The target is the bacterial ribonuclease VapC.

Target sequence: MSYFDSAYIAKFYVDEPDSEAVRRLAERLARVHCCALGRIEVAGVFHRKWREGAFSEREFHEVLAQFTDDCTAGLWTWLSVTDRLIANAAESLRTLSKRITIRSSDALHLACAREHGLRRVYTNDRRMLRAAPAFGIEAMGI

Starting nanobody, numbered sequentially rather than by an antibody scheme: EVQLVESGGGVVQPGGSLRLSCVASRITDGLRLVAWYRQTPGNQRDWLATISTEDETDYADSVKGRFTVSRDNAKNTVYLQMNSLRPEDTALYYCRDIWHGYWGQGTLVTVSS

This is the structural model for those sequences.
């Protein structure tokens, strides 16, 4: 079982240079996990594509409806954001090397994967890739 | 055009078994990531099981231990074996090829005395 960052989940629905490779990866996995924050982040990718002109208004609403249906149908396993998770993510930042830059959302994703024993995280984000070992996570891109 | 066809539905008594089939027409590389769902009138589709291209499987808690998903690549077919059927399993059953986003038309399963 594997963890996708929200950008990887978004690639399932949009056409970017690596989207086909991500879809083929997802085809090999029976269950993909992501922190529940990722639902907003994926919707944000679709909204940005609409704002930038990559989606028409119709395409934006269609893709968001499809994503909503997939979430409701249980295609993605969304892991809860709890007070405990937030505290654990903050503690991880407290001990993280000052040389390592990550966003608070990235720390939340890595802490979420750790809390659920999901030791492998798929991401192309260089900051997450660099920070992941401090969380006990093997992060990788395609 | 790609179409998915479910079959194998029918009427069965509680405790009985059925095997559903999902066959795709006109998919050159066959079925890939396939999930089974069910739907009762007035409700959303509920996910039941998924099978990957590597034959990894996952199940909803409500069917785990009773339902088994499998594939036969030679026949371009995915199966859902349903055992120990209960009246609450009565529903319209769908398969979906997630890679292509297609839905089948569904096959009705009725579990009743």
């Amino acid at each position: 079982m594997s963890y996708f960052d929200s950008a990887y989940i978004a690639k399932f629905y949009v056409d970017e240079p690596d989207s086909e490779a991500v879809r083929r990866l997802a085809e090999r996995l029976a269950r993909v996990h992501c922190c529940a924050l990722g639902r907003i982040e994926v919707a944000g990718v679709f909204h940005r594509k609409w704002r930038e002109g990559a989606f028409s208004e119709r395409e934006f609403h269609e893709v968001l409806a499809q994503f909503t249906d997939d979430c409701t149908a249980g295609l993605w396993t969304w892991l809860s954001v709890t007070d405990r998770l937030i505290a654990n993510a903050a503690e991880s930042l407290r001990t993280l090397s000052k040389r390592i830059t990550i966003r608070s959302s990235d720390a939340l994703h890595l802490a979420c994967a750790r809390e659920h024993g999901l030791r492998r995280v798929y991401t192309n984000d260089r900051r997450m890739l660099r920070a992941a070992p401090a969380f006990g996570i093997e992060a990788m891109g395609i | 055009e790609v179409q998915l066809v479910e079959s194998g539905g029918g009427v069965v008594q509680p405790g009985g078994s059925l095997r559903l089939s999902c066959v795709a027409s006109r998919i050159t590389d066959g079925l890939r990531l396939v999930a089974w769902y069910r739907q009762t009138p007035g409700n959303q589709r509920d996910w039941l099981a998924t099978i990957s291209t590597e034959d990894e499987t996952d199940y909803a808690d409500s069917v785990k231990g009773r339902f088994t998903v499998s594939r036969d690549n030679a026949k371009n077919t995915v199966y859902l074996q349903m055992n120990s059927l209960r009246p609450e399993d009565t529903a319209l059953y769908y398969c979906r090829d997630i890679w292509h986003g297609y839905w089948g038309q569904g096959t009705l399963v009725t579990v009743s005395s």

All structures and shifts in binding described here were computed, not measured.

The first candidate changed the binder's isoleucine 98 to alanine, in CDR3. The starting design had no reliable placement on VapC, so the isoleucine's contacts were unknown. The alanine variant looked like a better binder in the prediction, and it was kept. The nanobody now settled into a defined position, with Ala98 grazing the target's Leu75. A smaller side chain may have let the loop fit more closely.

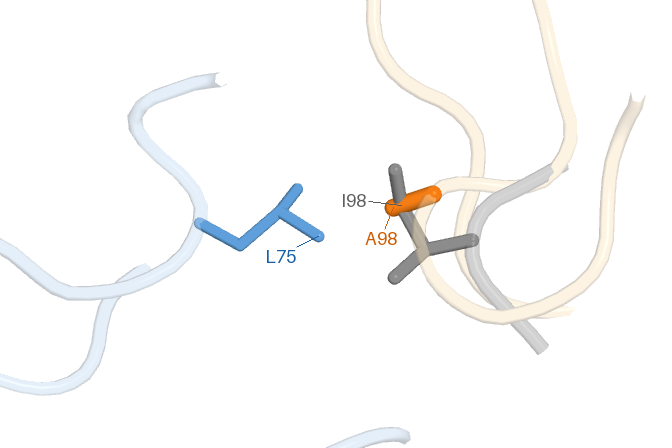
Isoleucine 98 to alanine near the target's Leu75, with the old binder laid onto the new pose (old side chain gray, new one orange, target residues blue). Each close-up shows one of several predicted models, with close polar atoms joined by dashes; the text counts only contacts that most of the models share.

Next came threonine 50 to valine and threonine 53 to aspartate, both in CDR2. Thr50 had rested against the target's Ala30, while Thr53 lay against the target's Glu27 and shared a backbone-to-backbone hydrogen bond with it. In summary, the pair was a large predicted setback. No dependable complex emerged. An aspartate beside Glu27 could have caused repulsion, although this candidate could not separate that from the valine's effect.

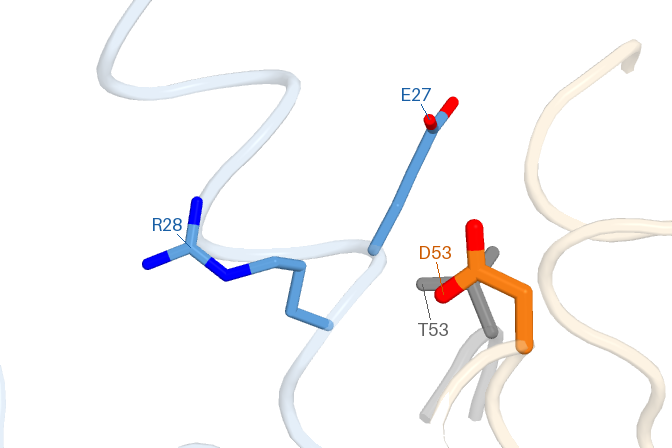
Threonine 53 to aspartate, laid onto the earlier pose beside the target's Glu27 and Arg28.

A broader CDR2 candidate combined glutamate 54 to histidine, glutamate 56 to leucine, aspartate 58 to serine and tyrosine 59 to phenylalanine. Glu54 and Asp58 had formed salt bridges with the target's Arg28 and Arg31, respectively. Glu56 had brushed target residues 28 to 30, and Tyr59 had no lasting contact. With these changes, predicted affinity fell sharply. The binder lost its defined position, plausibly because the acids that paired with the target's arginines were gone.

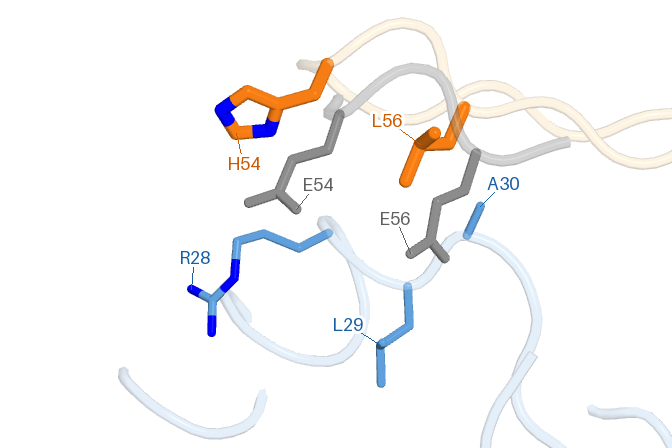
Glutamate 56 to leucine and glutamate 54 to histidine, near the target's Arg28, Leu29 and Ala30.

Serine 52 to glycine was then paired with threonine 57 to asparagine. Ser52 had nestled against the target's Arg28 and Leu29, hydrogen bonding to the Arg28 backbone, and Thr57 had just reached the target's Ala30. The modelled variant looked like a much worse binder than the best design so far. It could not be placed reliably. Glycine offers no side chain for packing and tends to loosen a loop, though the asparagine may also have mattered.

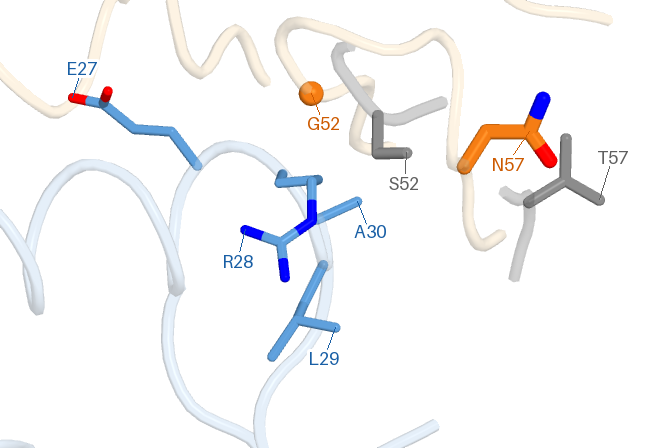
Serine 52 to glycine and threonine 57 to asparagine, beside target residues Glu27 to Ala30.

The following candidate changed only serine 52 to threonine, at that same contact with the target's Arg28 and Leu29. The predicted verdict was a large setback. No convincing binding arrangement remained. Threonine keeps the hydroxyl but adds a methyl group, which apparently did not fit in this version of the binder.

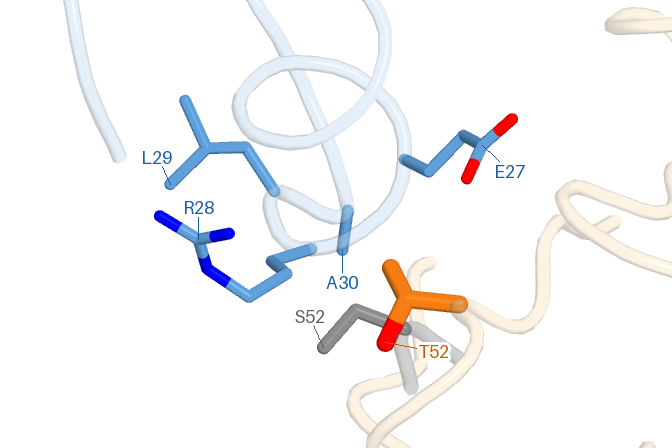
Serine 52 to threonine, beside target residues Glu27 to Ala30.

Threonine 53 to aspartate was then tried alone, replacing the residue that lay against the target's Glu27. Modified this way, the binder suffered a steep fall in computed affinity. Its placement again became uncertain, so the aspartate was enough to do the damage without the valine at position 50. Repulsion from Glu27 was the likely cause.

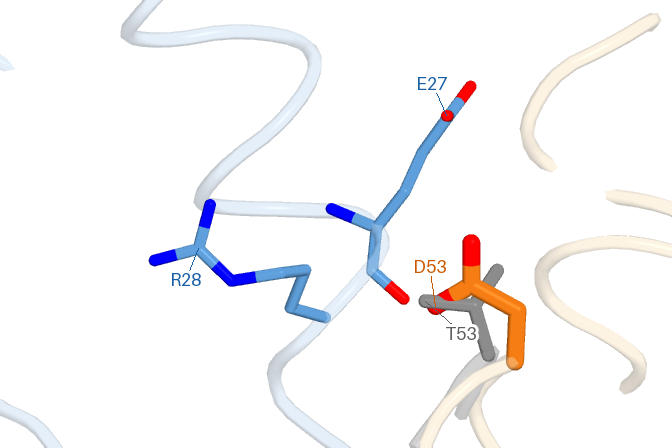
Threonine 53 to aspartate alone, laid onto the earlier pose near the target's Glu27 and Arg28.

The next candidate spanned all three loops: aspartate 29 to glutamate, serine 52 to threonine, threonine 53 to isoleucine and tryptophan 99 to arginine. Asp29 had made no consistent contact, and Ser52 and Thr53 had lain along target residues 27 to 29. Trp99 had leaned on the target's Phe12, Asp70, Leu75 and Trp76. This variant looked like a better binder than the best design so far in the prediction, and all four changes were carried forward.

Arg99 faced a different patch, forming salt bridges with the target's Glu20 and Glu27 despite lying close to its positive Arg23. The binder's Arg96 gained salt bridges with the target's Asp69 and Asp70, plus contact with Ala73. Ile53 kept the backbone bond to Glu27 and also touched Arg28, Thr52 lay against target residues 28 to 30 without serine's hydrogen bond, and Glu29 grazed the target's Arg24. The binder's Asp58 lost its packing against Arg31. Better charge pairing may have helped, but no single change could be credited. Since Thr52 had done badly alone, its effect evidently depended on the rest of the design.

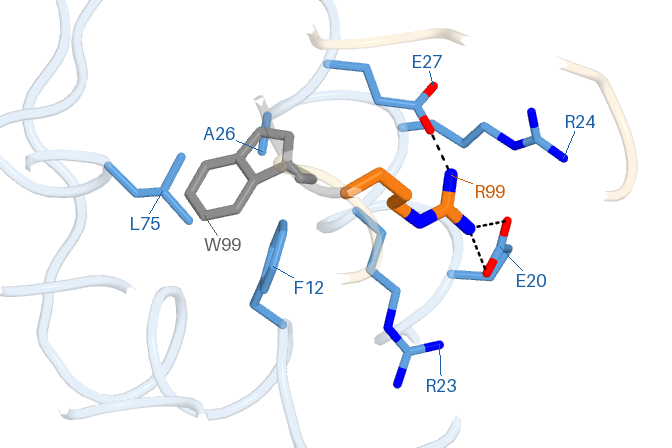
Tryptophan 99 to arginine, among target residues including Phe12, Glu20, Arg23, Glu27 and Leu75.

In CDR3, arginine 96 to lysine was combined with alanine 98 to glycine, arginine 99 to leucine and glycine 101 to lysine. The arginines had held the new salt bridges, while Ala98 had skimmed the target's Phe12 and Leu75, and Gly101 its Gln66. Taken together, the changes were a major predicted setback. No trustworthy complex was found. Leucine cannot pair with acids and lysine has less reach than arginine, so weakened salt bridges were a reasonable suspect.

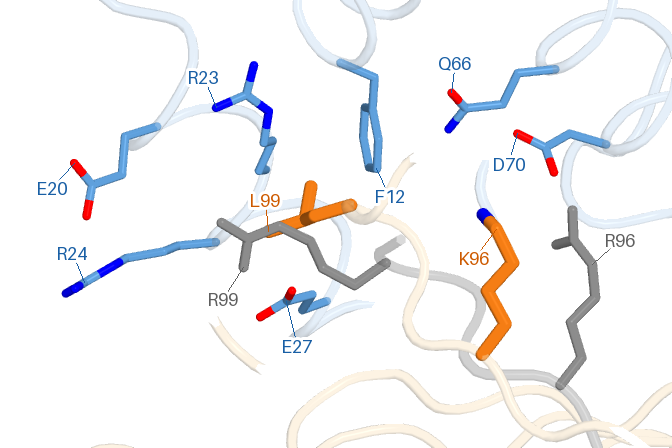
Arginine 99 to leucine and arginine 96 to lysine, with target residues including Glu20, Glu27 and Asp70.

Threonine 52 to tryptophan altered the side chain tucked against the target's Arg28, Leu29 and Ala30. With this change, expected affinity dropped a long way. The binder had no settled position, probably because the bulky ring could not fit where CDR2 ran so close to the target.

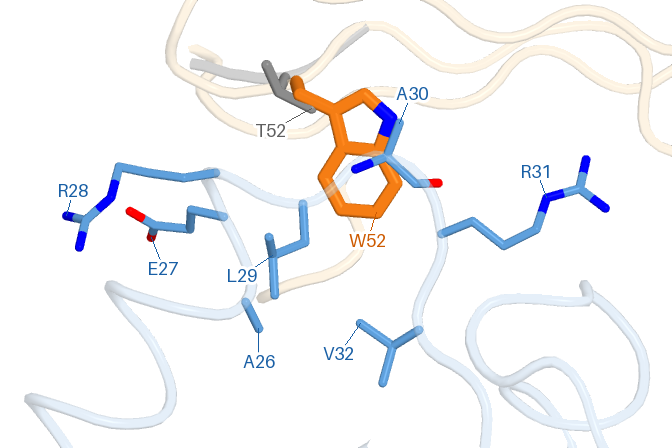
Threonine 52 to tryptophan, laid onto the earlier pose along target residues Ala26 to Val32.

Another candidate brought together threonine 52 to glutamine, glutamate 56 to tyrosine, arginine 99 to aspartate and glycine 101 to histidine. Thr52 had sat against target residues 28 to 30, and Arg99 had paired with the target's Glu20 and Glu27. Glu56 and Gly101 had only brushed its Arg28 and Gln66, respectively. The variant was predicted to be a far worse binder than the best design so far. Its contacts could not be defined. Putting an acid between the target's glutamates was a likely problem, as was the extra bulk elsewhere.

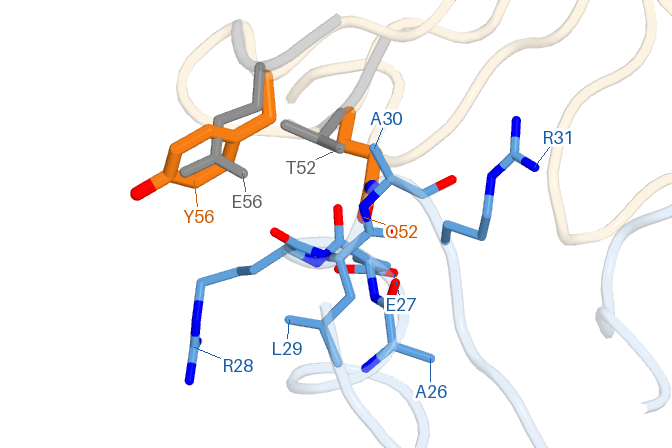
Threonine 52 to glutamine and glutamate 56 to tyrosine, laid onto the earlier pose along target residues Ala26 to Arg31.

In CDR1, threonine 28 to proline replaced a residue with no persistent target contact. The computed result was an improvement, and the proline stayed. Pro28 did not engage the target either, so contacts did not explain the gain. Proline restricts the backbone and may have steadied the loop.

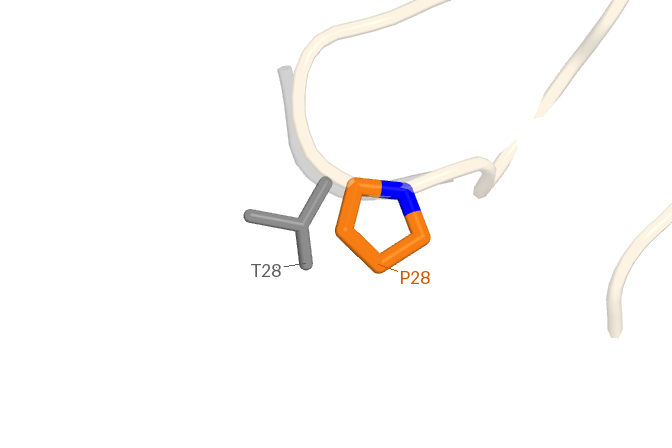
Threonine 28 to proline, with no target residue close enough to draw.

Isoleucine 53 to aspartate came next. Ile53 had pressed against the target's Glu27 and Arg28, with its backbone bonded to that of Glu27. The change sent predicted affinity sharply down. As with the earlier aspartates here, no clear binding position survived. Threonine and isoleucine are both uncharged and branched near the backbone, which probably suited this spot better than a negative charge beside Glu27.

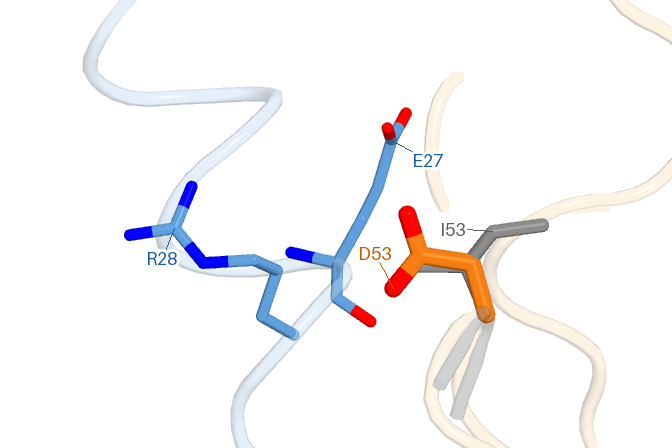
Isoleucine 53 to aspartate, beside the target's Glu27 and Arg28.

Aspartate 58 to isoleucine changed the binder's salt bridge partner for the target's Arg31. In the model, this variant looked like a much poorer binder than the best design so far. It still had a defined position, but Ile58 hardly reached Arg31. The binder's Tyr37 and Trp103 lost hydrogen bonds to the target's Ala73 backbone and Asp69, respectively, and Arg96 came away from Ala73. New packing of the binder's Trp47 on Ala73 and Glu56 on Ala30 did not compensate. The salt bridge may have helped to orient the whole interface.

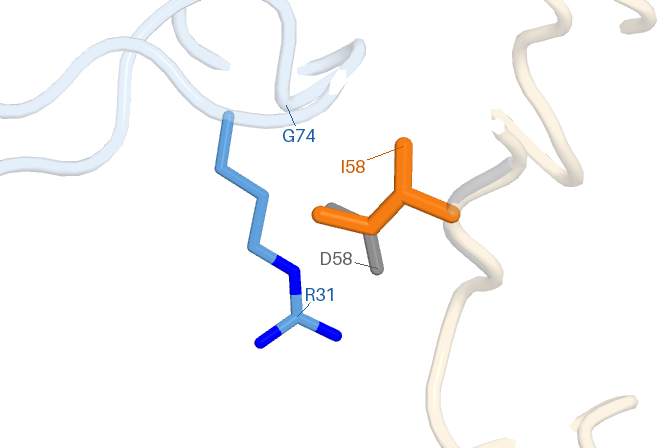
Aspartate 58 to isoleucine near the target's Arg31 and Gly74, with the old binder laid onto the new pose.

Glycine 101 to aspartate changed a CDR3 residue that by now lightly touched the target's Gln66, Asp69 and Asp70. In short, the prediction was a severe setback. The complex became ill defined. The new acid was probably repelled by the target's aspartates, and the loop may also have needed glycine's flexibility.

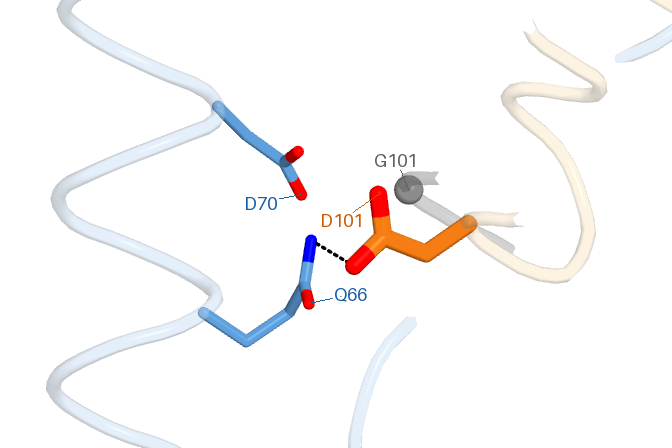
Glycine 101 to aspartate, near the target's Gln66 and Asp70.

Leucine 33 to lysine, in CDR1, was paired with glutamate 54 to aspartate, in CDR2. Leu33 had rested on the target's Glu27, and Glu54 at this stage lay against its Arg28 without a salt bridge. With these changes, predicted affinity rose greatly, and both were kept.

Lys33 still lay against Glu27 and added hydrogen bonds to the backbone of the target's Ala26 and Leu29. Asp54 formed a salt bridge with Arg28. The binder's Asp58 regained its packing against Arg31, while Arg99 lost both its packing on Glu27 and its close charge encounter with Arg23. Lysine's amine probably suited the exposed carbonyls at the end of the target helix, and the shorter acid may have lined up better with Arg28. Neither change was tested alone.

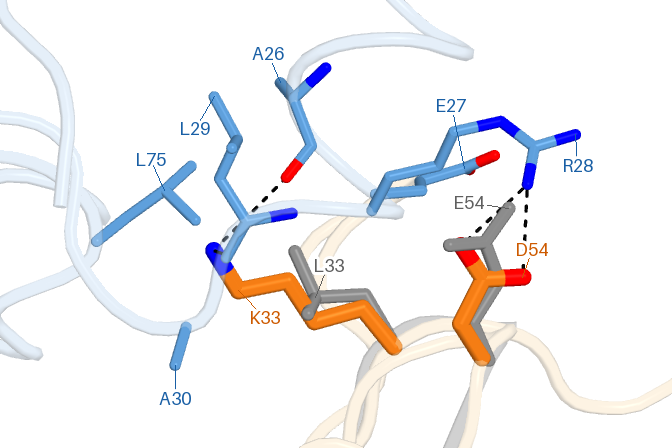
Leucine 33 to lysine and glutamate 54 to aspartate, with target residues Ala26 to Ala30 and Leu75.

That candidate was the best overall, with a confidently modelled interface and far better predicted binding than the start. It carried Pro28, Glu29, Lys33, Thr52, Ile53, Asp54, Ala98 and Arg99.

Final sequence: EVQLVESGGGVVQPGGSLRLSCVASRIPEGLRKVAWYRQTPGNQRDWLATITIDDETDYADSVKGRFTVSRDNAKNTVYLQMNSLRPEDTALYYCRDARHGYWGQGTLVTVSS

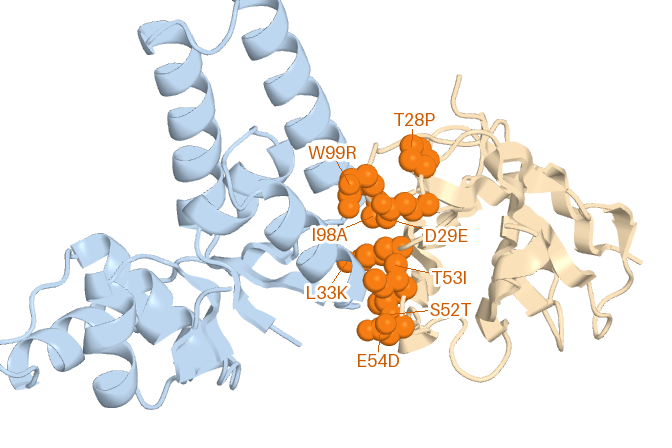
The final complex, with the target pale blue, the binder pale orange and side chains that differ from the start as orange spheres.

The predictions favored a binder that matched VapC's charged surface patch by patch. Acids at binder positions 29, 54 and 58 met the target's Arg24, Arg28 and Arg31, respectively. Binder arginines served the acidic patches, with Arg96 at Asp69 and Asp70, Arg99 at Glu20 and Glu27, and Arg32 also at Glu27. Hydrogen bonds completed the fit: Lys33 and the backbone of Ile53 held the target's backbone around the end of a helix, while framework residues Tyr37 and Trp103 reached its Ala73 and Asp69.

For shape, the predictions favored a compact side chain at binder position 52, with serine or threonine preferred according to context, an uncharged branched one at 53, alanine at 98, glycine at 101 and proline at 28, outside the interface. They argued against tryptophan at 52, aspartate at 53 or 101 where the target is already acidic, and trading the salt bridge at 58 for a hydrophobic side chain.